The starting design was a 124-residue nanobody, modelled with its CDR2 and CDR3 loops against a patch of helices and loops on a SnoaL-like domain-containing protein from Cellvibrionales.

Target sequence: MSKEARDRKTLDDIYAAFFAGDFEKWMSYWDENSVVREAKTLPYGGVHKGPEEIRVLAEKMGGLYSEFKIDFDGVFGDDDKLVALGTCICTGRATGKSASFSFAEAWVFNNDKVVEVTAIYGDTALMNSIL

Starting nanobody: QVQLVESGGGLVQAGGSLKVSCAASGRGVSSFVMAWFRQAPGKEREFVSGINSNGITRYADSVKGRFTISRDNTKNTVSLQMDSLKPEDTAVYYCAALKGQFLPGLRPEYIDYWGQGTQVTVSS

Co-folded model of the target and the binder:
């Protein structure tokens, strides 16, 4: 099995854990070298490194969104990087308002752990307006 | 529009067992995360256990292996079976409900609905 094939399986499992709400399993994919890059204008924007910062990030997102769904177009890439593309649909917990916008995440893996992921949203202004 | 009513609290000796239950009513409650929090006198309200609509469970480290959360969506109830009880488990236990699927084990400020609480007292 190629590195790309293993990484696609790992990514599928990460997204499955996220949508099931399986926080402990989702956390298992991050280690001290893992980096999450979120759009700077969001309340949780910037660079988050290591399991503790990533746990805080996830907890903050859960306080901001009551719903965060992705309708995937596909996952593309090779041994070096995978890019998931689709449409994000999210609902702000405080406002009850929902928004839909384009979504991309670029993923790099080492074995079964995430090296880095960069989240890219088509309309962060719209995202902020529902929070 | 969601109501949560706890029952089953009481006095039990250390090492004993007790089951607390929460009856939930309201639109969409079967899709919420349901959770138990507890508050001892003079302490902050703390997470005990949660279960989402997919059946995924979480437990605070202090109760893992001793407490079991379950839900019955046909009766809209969530229960917490508490075994091997210790005096430090003494608290008011609150049923809680949260829209969404993510964040069992999170802070009280994220909870959408609270019950009135039921007292659990564990004597030494």
């Amino acid at each position: 099995m190629s590195k790309e094939a293993r990484d696609r399986k790992t990514l599928d499992d990460i997204y499955a854990a996220f949508f099931a709400g399986d926080f402990e399993k989702w956390m298992s994919y991050w280690d001290e070298n893992s980096v999450v890059r979120e759009a700077k204008t969001l309340p949780y924007g910037g660079v988050h490194k290591g399991p503790e910062e990533i746990r805080v990030l996830a907890e903050k997102m859960g306080g901001l969104y009551s719903e965060f769904k992705i309708d995937f177009d596909g996952v593309f890439g090779d041994d070096d990087k995978l890019v998931a593309l689709g449409t994000c649909i999210c609902t702000g917990r405080a406002t009850g308002k929902s928004a839909s916008f384009s979504f991309a995440e670029a993923w790099v893996f080492n074995n079964d752990k995430v090296v880095e992921v960069t989240a890219i949203y088509g309309d962060t202004a719209l995202m902020n307006s529902i929070l | 529009q969601v109501q949560l009513v706890e029952s089953g609290g009481g006095l039990v000796q250390a090492g004993g067992s007790l089951k607390v239950s929460c009856a939930a009513s309201g639109r969409g409650v079967s899709s919420f995360v349901m959770a138990w929090f507890r508050q001892a006198p003079g302490k902050e309200r703390e997470f005990v256990s949660g279960i989402n609509s997919n059946g995924i469970t979480r437990y605070a480290d202090s109760v893992k292996g001793r407490f079991t959360i379950s839900r019955d969506n046909t009766k809209n109830t969530v229960s917490l079976q508490m075994d091997s009880l210790k005096p430090e488990d003494t608290a008011v236990y609150y049923c809680a409900a949260l829209k969404g699927q993510f964040l069992p084990g999170l802070r009280p400020e994220y909870i959408d609905y609270w019950g009135q609480g039921t007292q659990v007292t564990v004597s030494s």

All structures and binding outcomes here were computed, and none was measured. Numbering runs sequentially along each chain and follows no antibody scheme.

In CDR2, N52 and N54 hydrogen-bonded to the backbone of target A20, while I56 and R58 rested on target D22 and F23, respectively. Framework K64 formed a salt bridge with target E24. In CDR3, F102 lay against target F18 and A58, Y110 met target G63, and L98, K99 and D112 gathered around target R93.

The first mutant combined K to L at position 99 with D to L at position 112. Binder K99 had held target R93 through a backbone hydrogen bond, and D112 through a salt bridge. Given these replacements, the model expected diminished binding. No reliable pose emerged. Leucine cannot pair with arginine as aspartate does, which may have mattered, but the two effects were not separated.

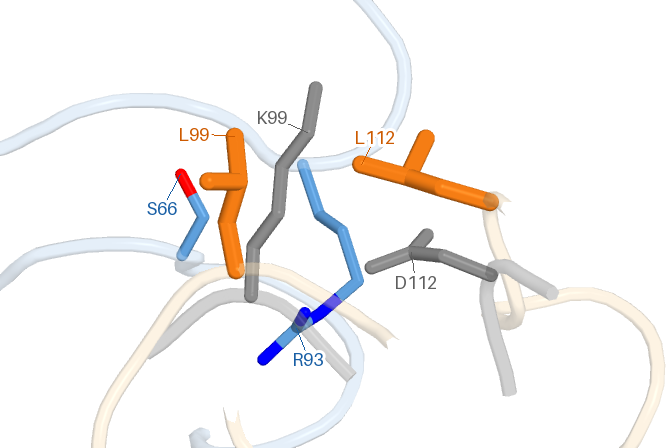
K to L at position 99 and D to L at position 112 near target S66 and R93, with old side chains gray, new ones orange and target residues blue. These views use one predicted model apiece and draw its polar contacts as dashes; the text goes by what most predictions agree on, which may be fewer bonds.

The next mutant changed L to K at position 106, a CDR3 site without lasting target contact. Its predicted affinity was lower than that of the starting design. The complex could not be placed with confidence, and the original contacts offered no explanation.

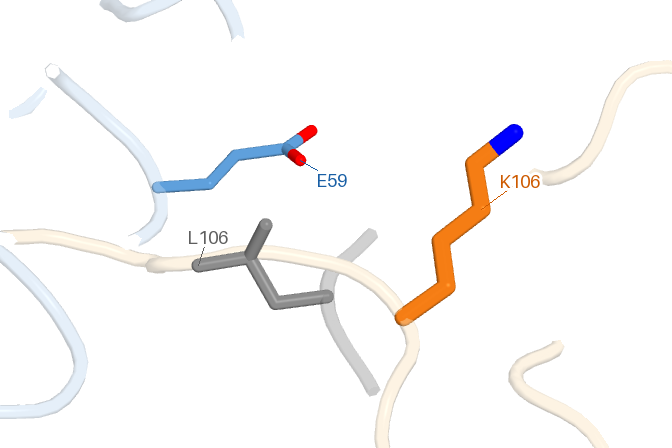
L to K at position 106, with target E59.

In CDR2, R to K at position 58 altered the side chain resting on target F23. For this replacement, computed binding held about steady, and it was not kept. Lysine only grazed F23, and binder K64 lost its salt bridge to target E24, suggesting that neither contact was decisive in this pose.

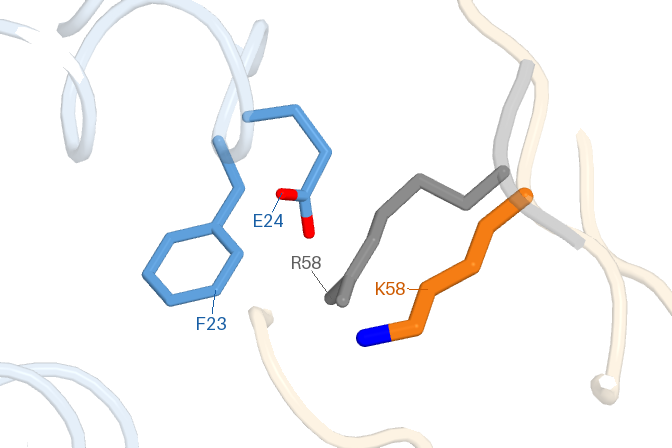
R to K at position 58, with target F23 and E24.

Changing Q to G at position 101 removed a CDR3 side chain that brushed target F19, A20 and G21. Under this replacement, modelled binding was essentially unaffected. Glycine made only glancing contact with target G21 and S66, so the glutamine had probably contributed little.

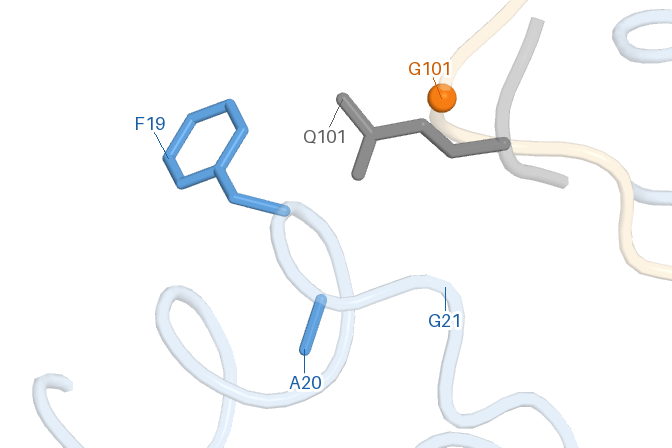
Q to G at position 101, with target F19, A20 and G21.

Another mutant paired F to Q at position 102 with D to W at position 112, replacing the ring on target F18 and A58 and the charge partner of target R93. With both included, the binder was expected to underperform the starting design. It had no dependable pose. Lost nonpolar packing, the lost salt bridge or the bulk of tryptophan could each have been responsible.

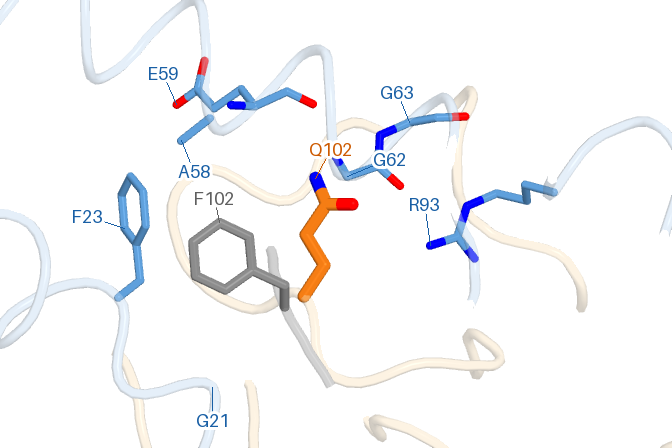
F to Q at position 102, with the mutant laid onto the earlier design's pose near target F23, A58, E59 and G62.

The replacement L to H at position 106 returned to the leucine that had no regular partner. Against the target, this form was predicted to perform on a par with the starting design, which remained the best design so far. Histidine found no lasting contact either, consistent with a side chain lying outside the interface.

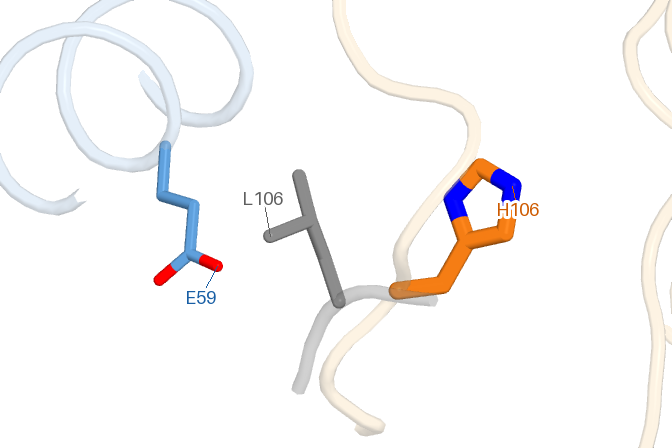
L to H at position 106, with target E59.

Two CDR3 replacements then came together, L to R at position 98 and P to F at position 104. The leucine had leaned on target R93, while the proline had no persistent contact. Given this pair, the model expected greatly improved binding, and the mutant became the best design so far.

Binder F104 nestled against target F18, G21, F23, W26 and A58, a largely nonpolar patch well suited to an aromatic ring. On either side of it, the backbone of L103 hydrogen-bonded to that of target G21, and the backbone of G105 to target E59, while N54 lost its bond to target A20. Binder R98 lay against target R93 despite their shared charge. Covering the aromatic patch was a plausible source of the gain, though this mutant alone could not divide the credit.

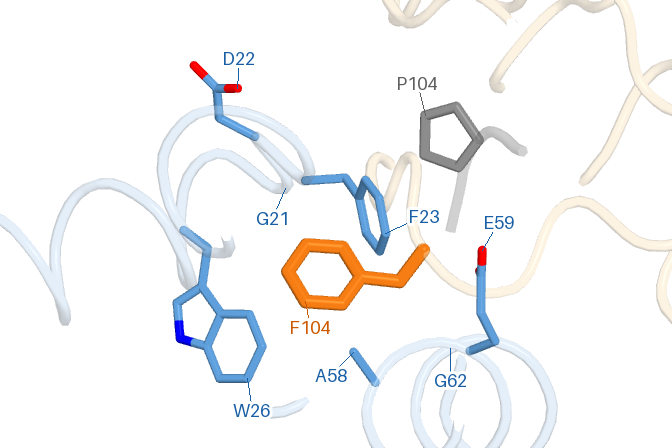
P to F at position 104, with the old binder laid onto the new pose near target G21, F23, W26 and A58.

On that background, K to G at position 99 removed the side chain of a residue whose backbone bonded to target R93. The mutant's computed affinity was lower than that of the best design so far. The hydrogen bond survived, so the contacts did not explain the drop. Glycine may have made the loop too flexible.

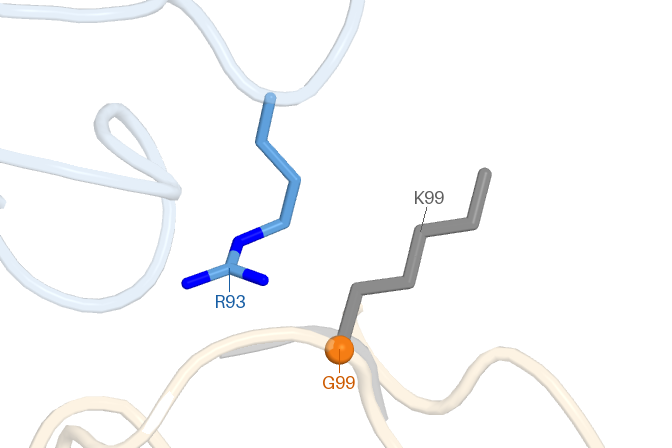
K to G at position 99, with target R93.

The next mutant joined R to K at position 58 with L to S at position 106. By now binder R58 lay on target F23, near target R55, and formed a salt bridge with target E59, which binder L106 skimmed. For this pair, predicted binding was far lower, and no trustworthy pose was found. Lysine had been tolerated earlier, so the arginine may have gained importance with its new salt bridge, or the serine may have done the damage.

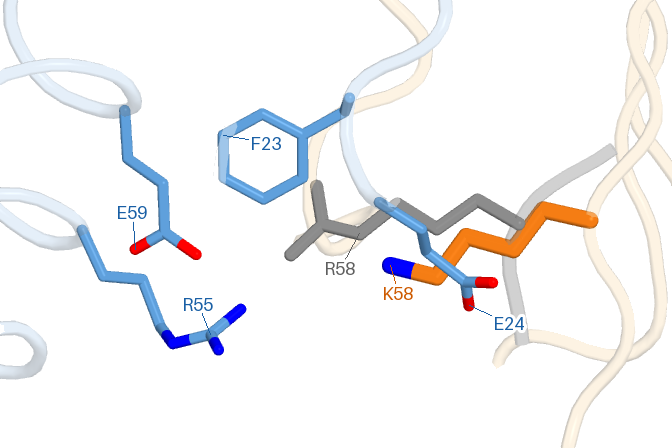
R to K at position 58, with target F23, E24, R55 and E59.

Changing R to D at position 107 reversed the charge of a CDR3 residue with no sustained target contact. Under this replacement, modelled binding was better, and the mutant became the best design so far. The aspartate also stayed clear of the target, although binder F104 now reached target D22 as well. The benefit was presumably indirect, perhaps through loop shape or longer-range electrostatics.

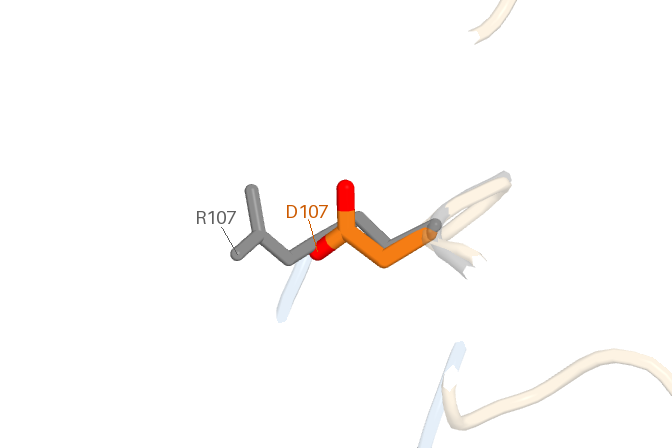
R to D at position 107, with no target residue close enough to be drawn.

A mutant with F to Y at both positions 102 and 104 added a hydroxyl to each ring. Binder F102 had touched target F18, G21 and F68, and F104 had covered the patch around target F23 and W26. With both tyrosines, the binder was expected to fall far short of the best design so far. Its placement was uncertain. Burying a hydroxyl without a partner is costly and could explain the result, but neither site could be singled out.

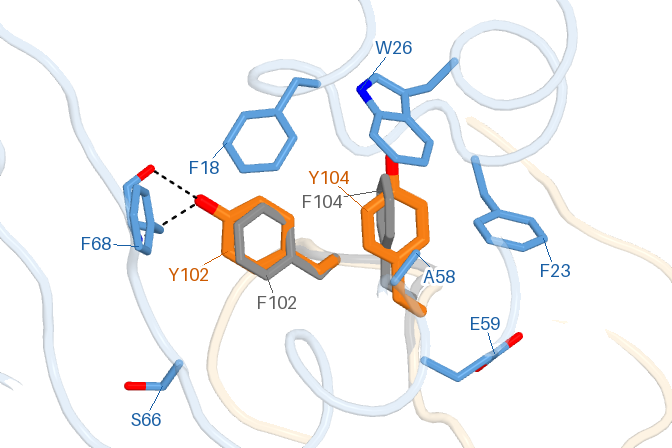
F to Y at positions 102 and 104, with target F18, F23, W26 and F68.

The replacement R to L at position 98 put the original residue back where arginine had lain against target R93. This form was predicted to perform far worse than the best design so far. Leucine still touched R93, but binder F102 shifted from target G21 to E67, and binder F104 lost target D22. The arginine therefore mattered in its own right. Guanidinium groups can stack despite their like charges, and such an arrangement may have helped position the loop.

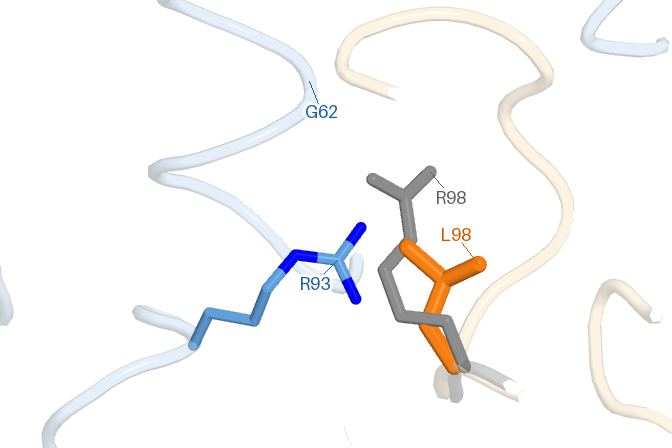
R to L at position 98, with target G62 and R93.

Next, G to N at position 100 added a side chain where CDR3 had only brushed target S66. Given this replacement, the model expected sharply diminished binding. Yet asparagine pressed against S66 and hydrogen-bonded to the backbone of target Y65, and binder D112 gained a salt bridge with target R93. These added contacts did not account for the loss. The loop may have needed a backbone shape that glycine adopts more easily.

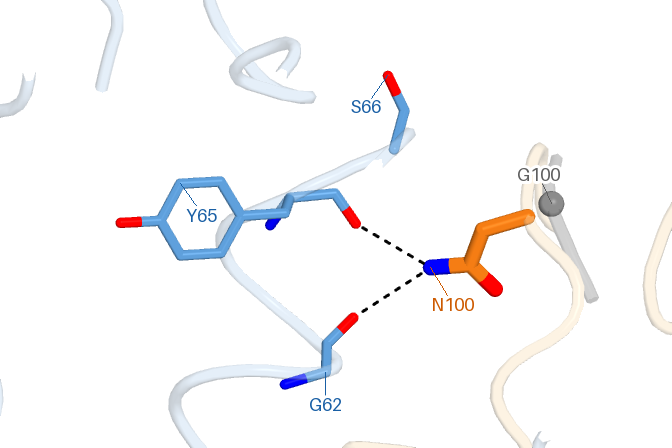
G to N at position 100, with target G62, Y65 and S66.

Changing R to G at position 58 deleted the side chain that rested on target F23 and paired with target E59. The mutant's predicted affinity was far below that of the best design so far. No convincing pose remained, which suggested that arginine's combination of reach, packing and positive charge anchored CDR2.

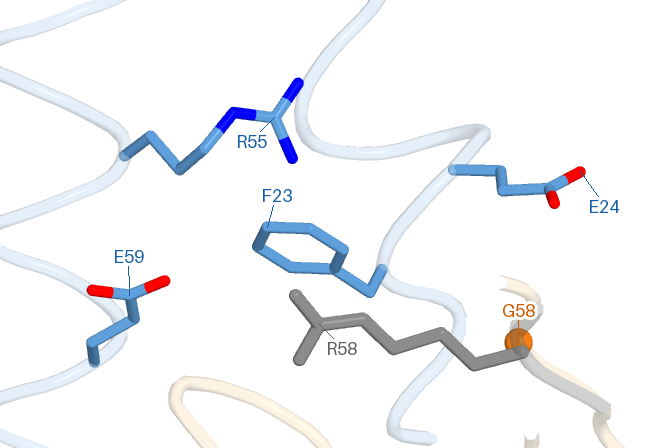
R to G at position 58, with target F23, E24, R55 and E59.

Another mutant combined R to I at position 98 with F to V at position 104, changing the residues on target R93 and on the aromatic patch. For this pair, computed binding was much lower. Isoleucine scarcely reached R93, and valine met target F23 and E59 but no longer F18 or W26. The backbone bonds from binder L103 and G105 disappeared, and binder F102 traded target G21 for G62. Both branched side chains may have been too short, though their effects were not separated.

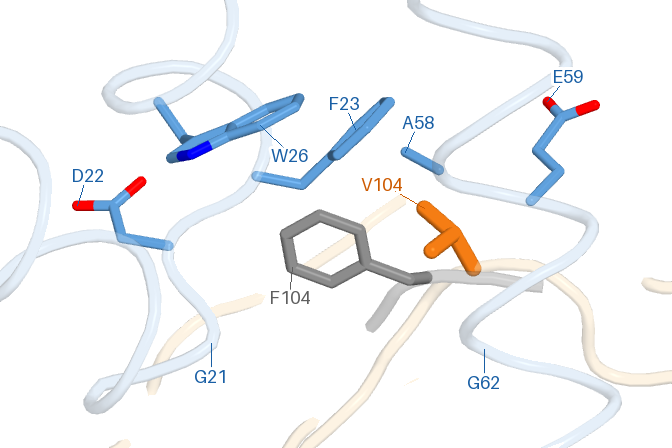
F to V at position 104, with target F23, W26, A58 and E59.

The replacement F to S at position 102 put a small polar residue where a ring had touched target F18, G21 and F68. Under this change, modelled binding was far better, and the mutant became the best design so far. Serine itself only grazed target G21. Elsewhere, the backbones of binder Y59 and L106 gained hydrogen bonds to target E24 and E59, respectively, while binder N52 lost its bond to target A20 and binder D107 came near the like-charged target E59. With F104 already on the aromatic patch, a second ring may have crowded the interface, and removing it probably let the binder settle.

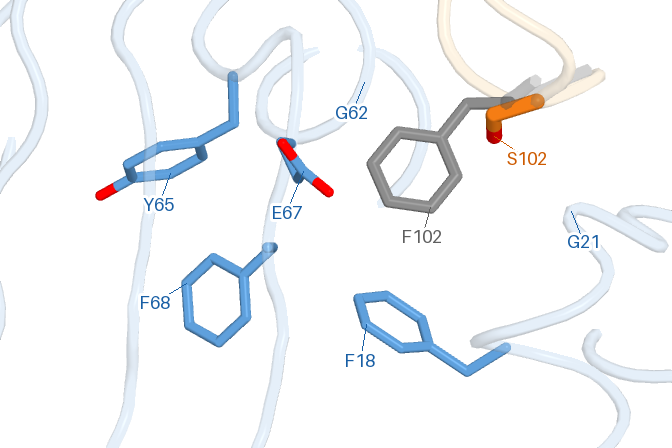
F to S at position 102, with target F18, G21 and F68.

On the serine-bearing design, L to G at position 103 altered the residue whose backbone bonded to that of target G21. With glycine there, the binder was expected to underperform the best design so far. The bond persisted, so the contacts gave no clear cause. Leucine may have helped hold the loop in shape beside binder F104.

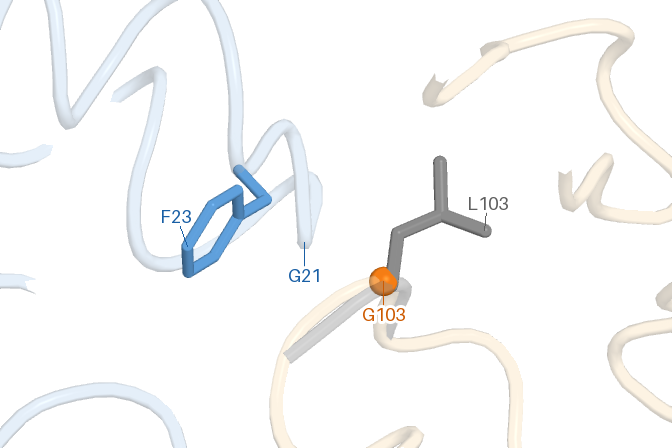
L to G at position 103, with target G21 and F23.

Changing F to P at position 104 restored the starting residue in place of the ring on target F18, G21, F23, W26 and A58. Against the target, this form was predicted to perform far worse than the best design so far. Proline reached only target F23, A58 and E59. Binder Y59, L103 and L106 lost their backbone bonds, although N52 regained its bond to target A20. This single replacement suggested that phenylalanine both filled the patch and supported the surrounding hydrogen bonds.

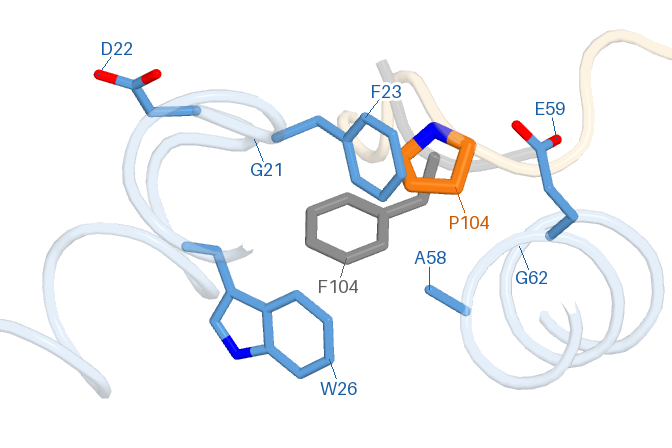
F to P at position 104, with target G21, F23, W26, A58 and E59.

The best design overall carried L to R at position 98, F to S at position 102, P to F at position 104 and R to D at position 107. It was predicted to bind far better than the starting design, and its interface was modelled with confidence.

Final nanobody: QVQLVESGGGLVQAGGSLKVSCAASGRGVSSFVMAWFRQAPGKEREFVSGINSNGITRYADSVKGRFTISRDNTKNTVSLQMDSLKPEDTAVYYCAARKGQSLFGLDPEYIDYWGQGTQVTVSS

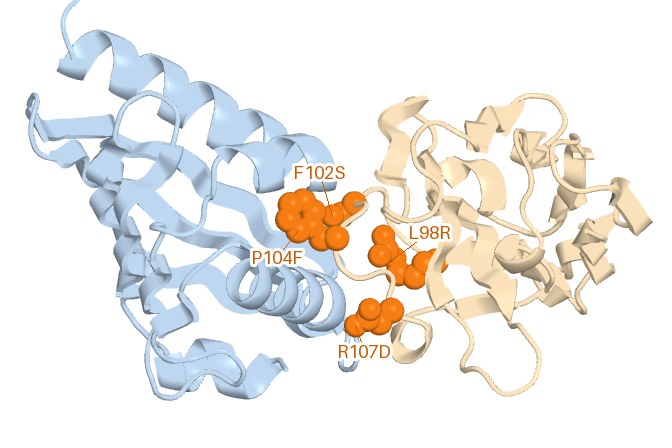
The whole final complex, with the target pale blue, the binder pale orange and the side chains that differ from the start shown as orange spheres.

For this target, the predictions favor phenylalanine at binder position 104, seated on target F18, G21, F23, W26 and A58. They also favor arginine at position 58, to lie on target F23 and E24 and pair with target E59, and arginine at position 98, against target R93 despite the like charge. With F104 present, a small serine is preferred to phenylalanine at position 102, and aspartate to arginine at position 107, both apparently for indirect reasons. Much of the remaining interface uses the binder's backbone, with Y59 bonding to target E24, K99 to target R93, L103 to target G21, and G105 and L106 to target E59.

The predictions argue against glycine at binder positions 58, 99 and 103, leucine at 98, asparagine in place of the glycine at 100, and proline at 104. Lysine at 106 was disfavored in the starting design. Tyrosines at 102 and 104, and isoleucine at 98 with valine at 104, also fared poorly, but were tested only as pairs. Overall, the modelled binding seems to depend on one well-seated aromatic ring, the two arginines and a CDR3 shape that presents its backbone to the target.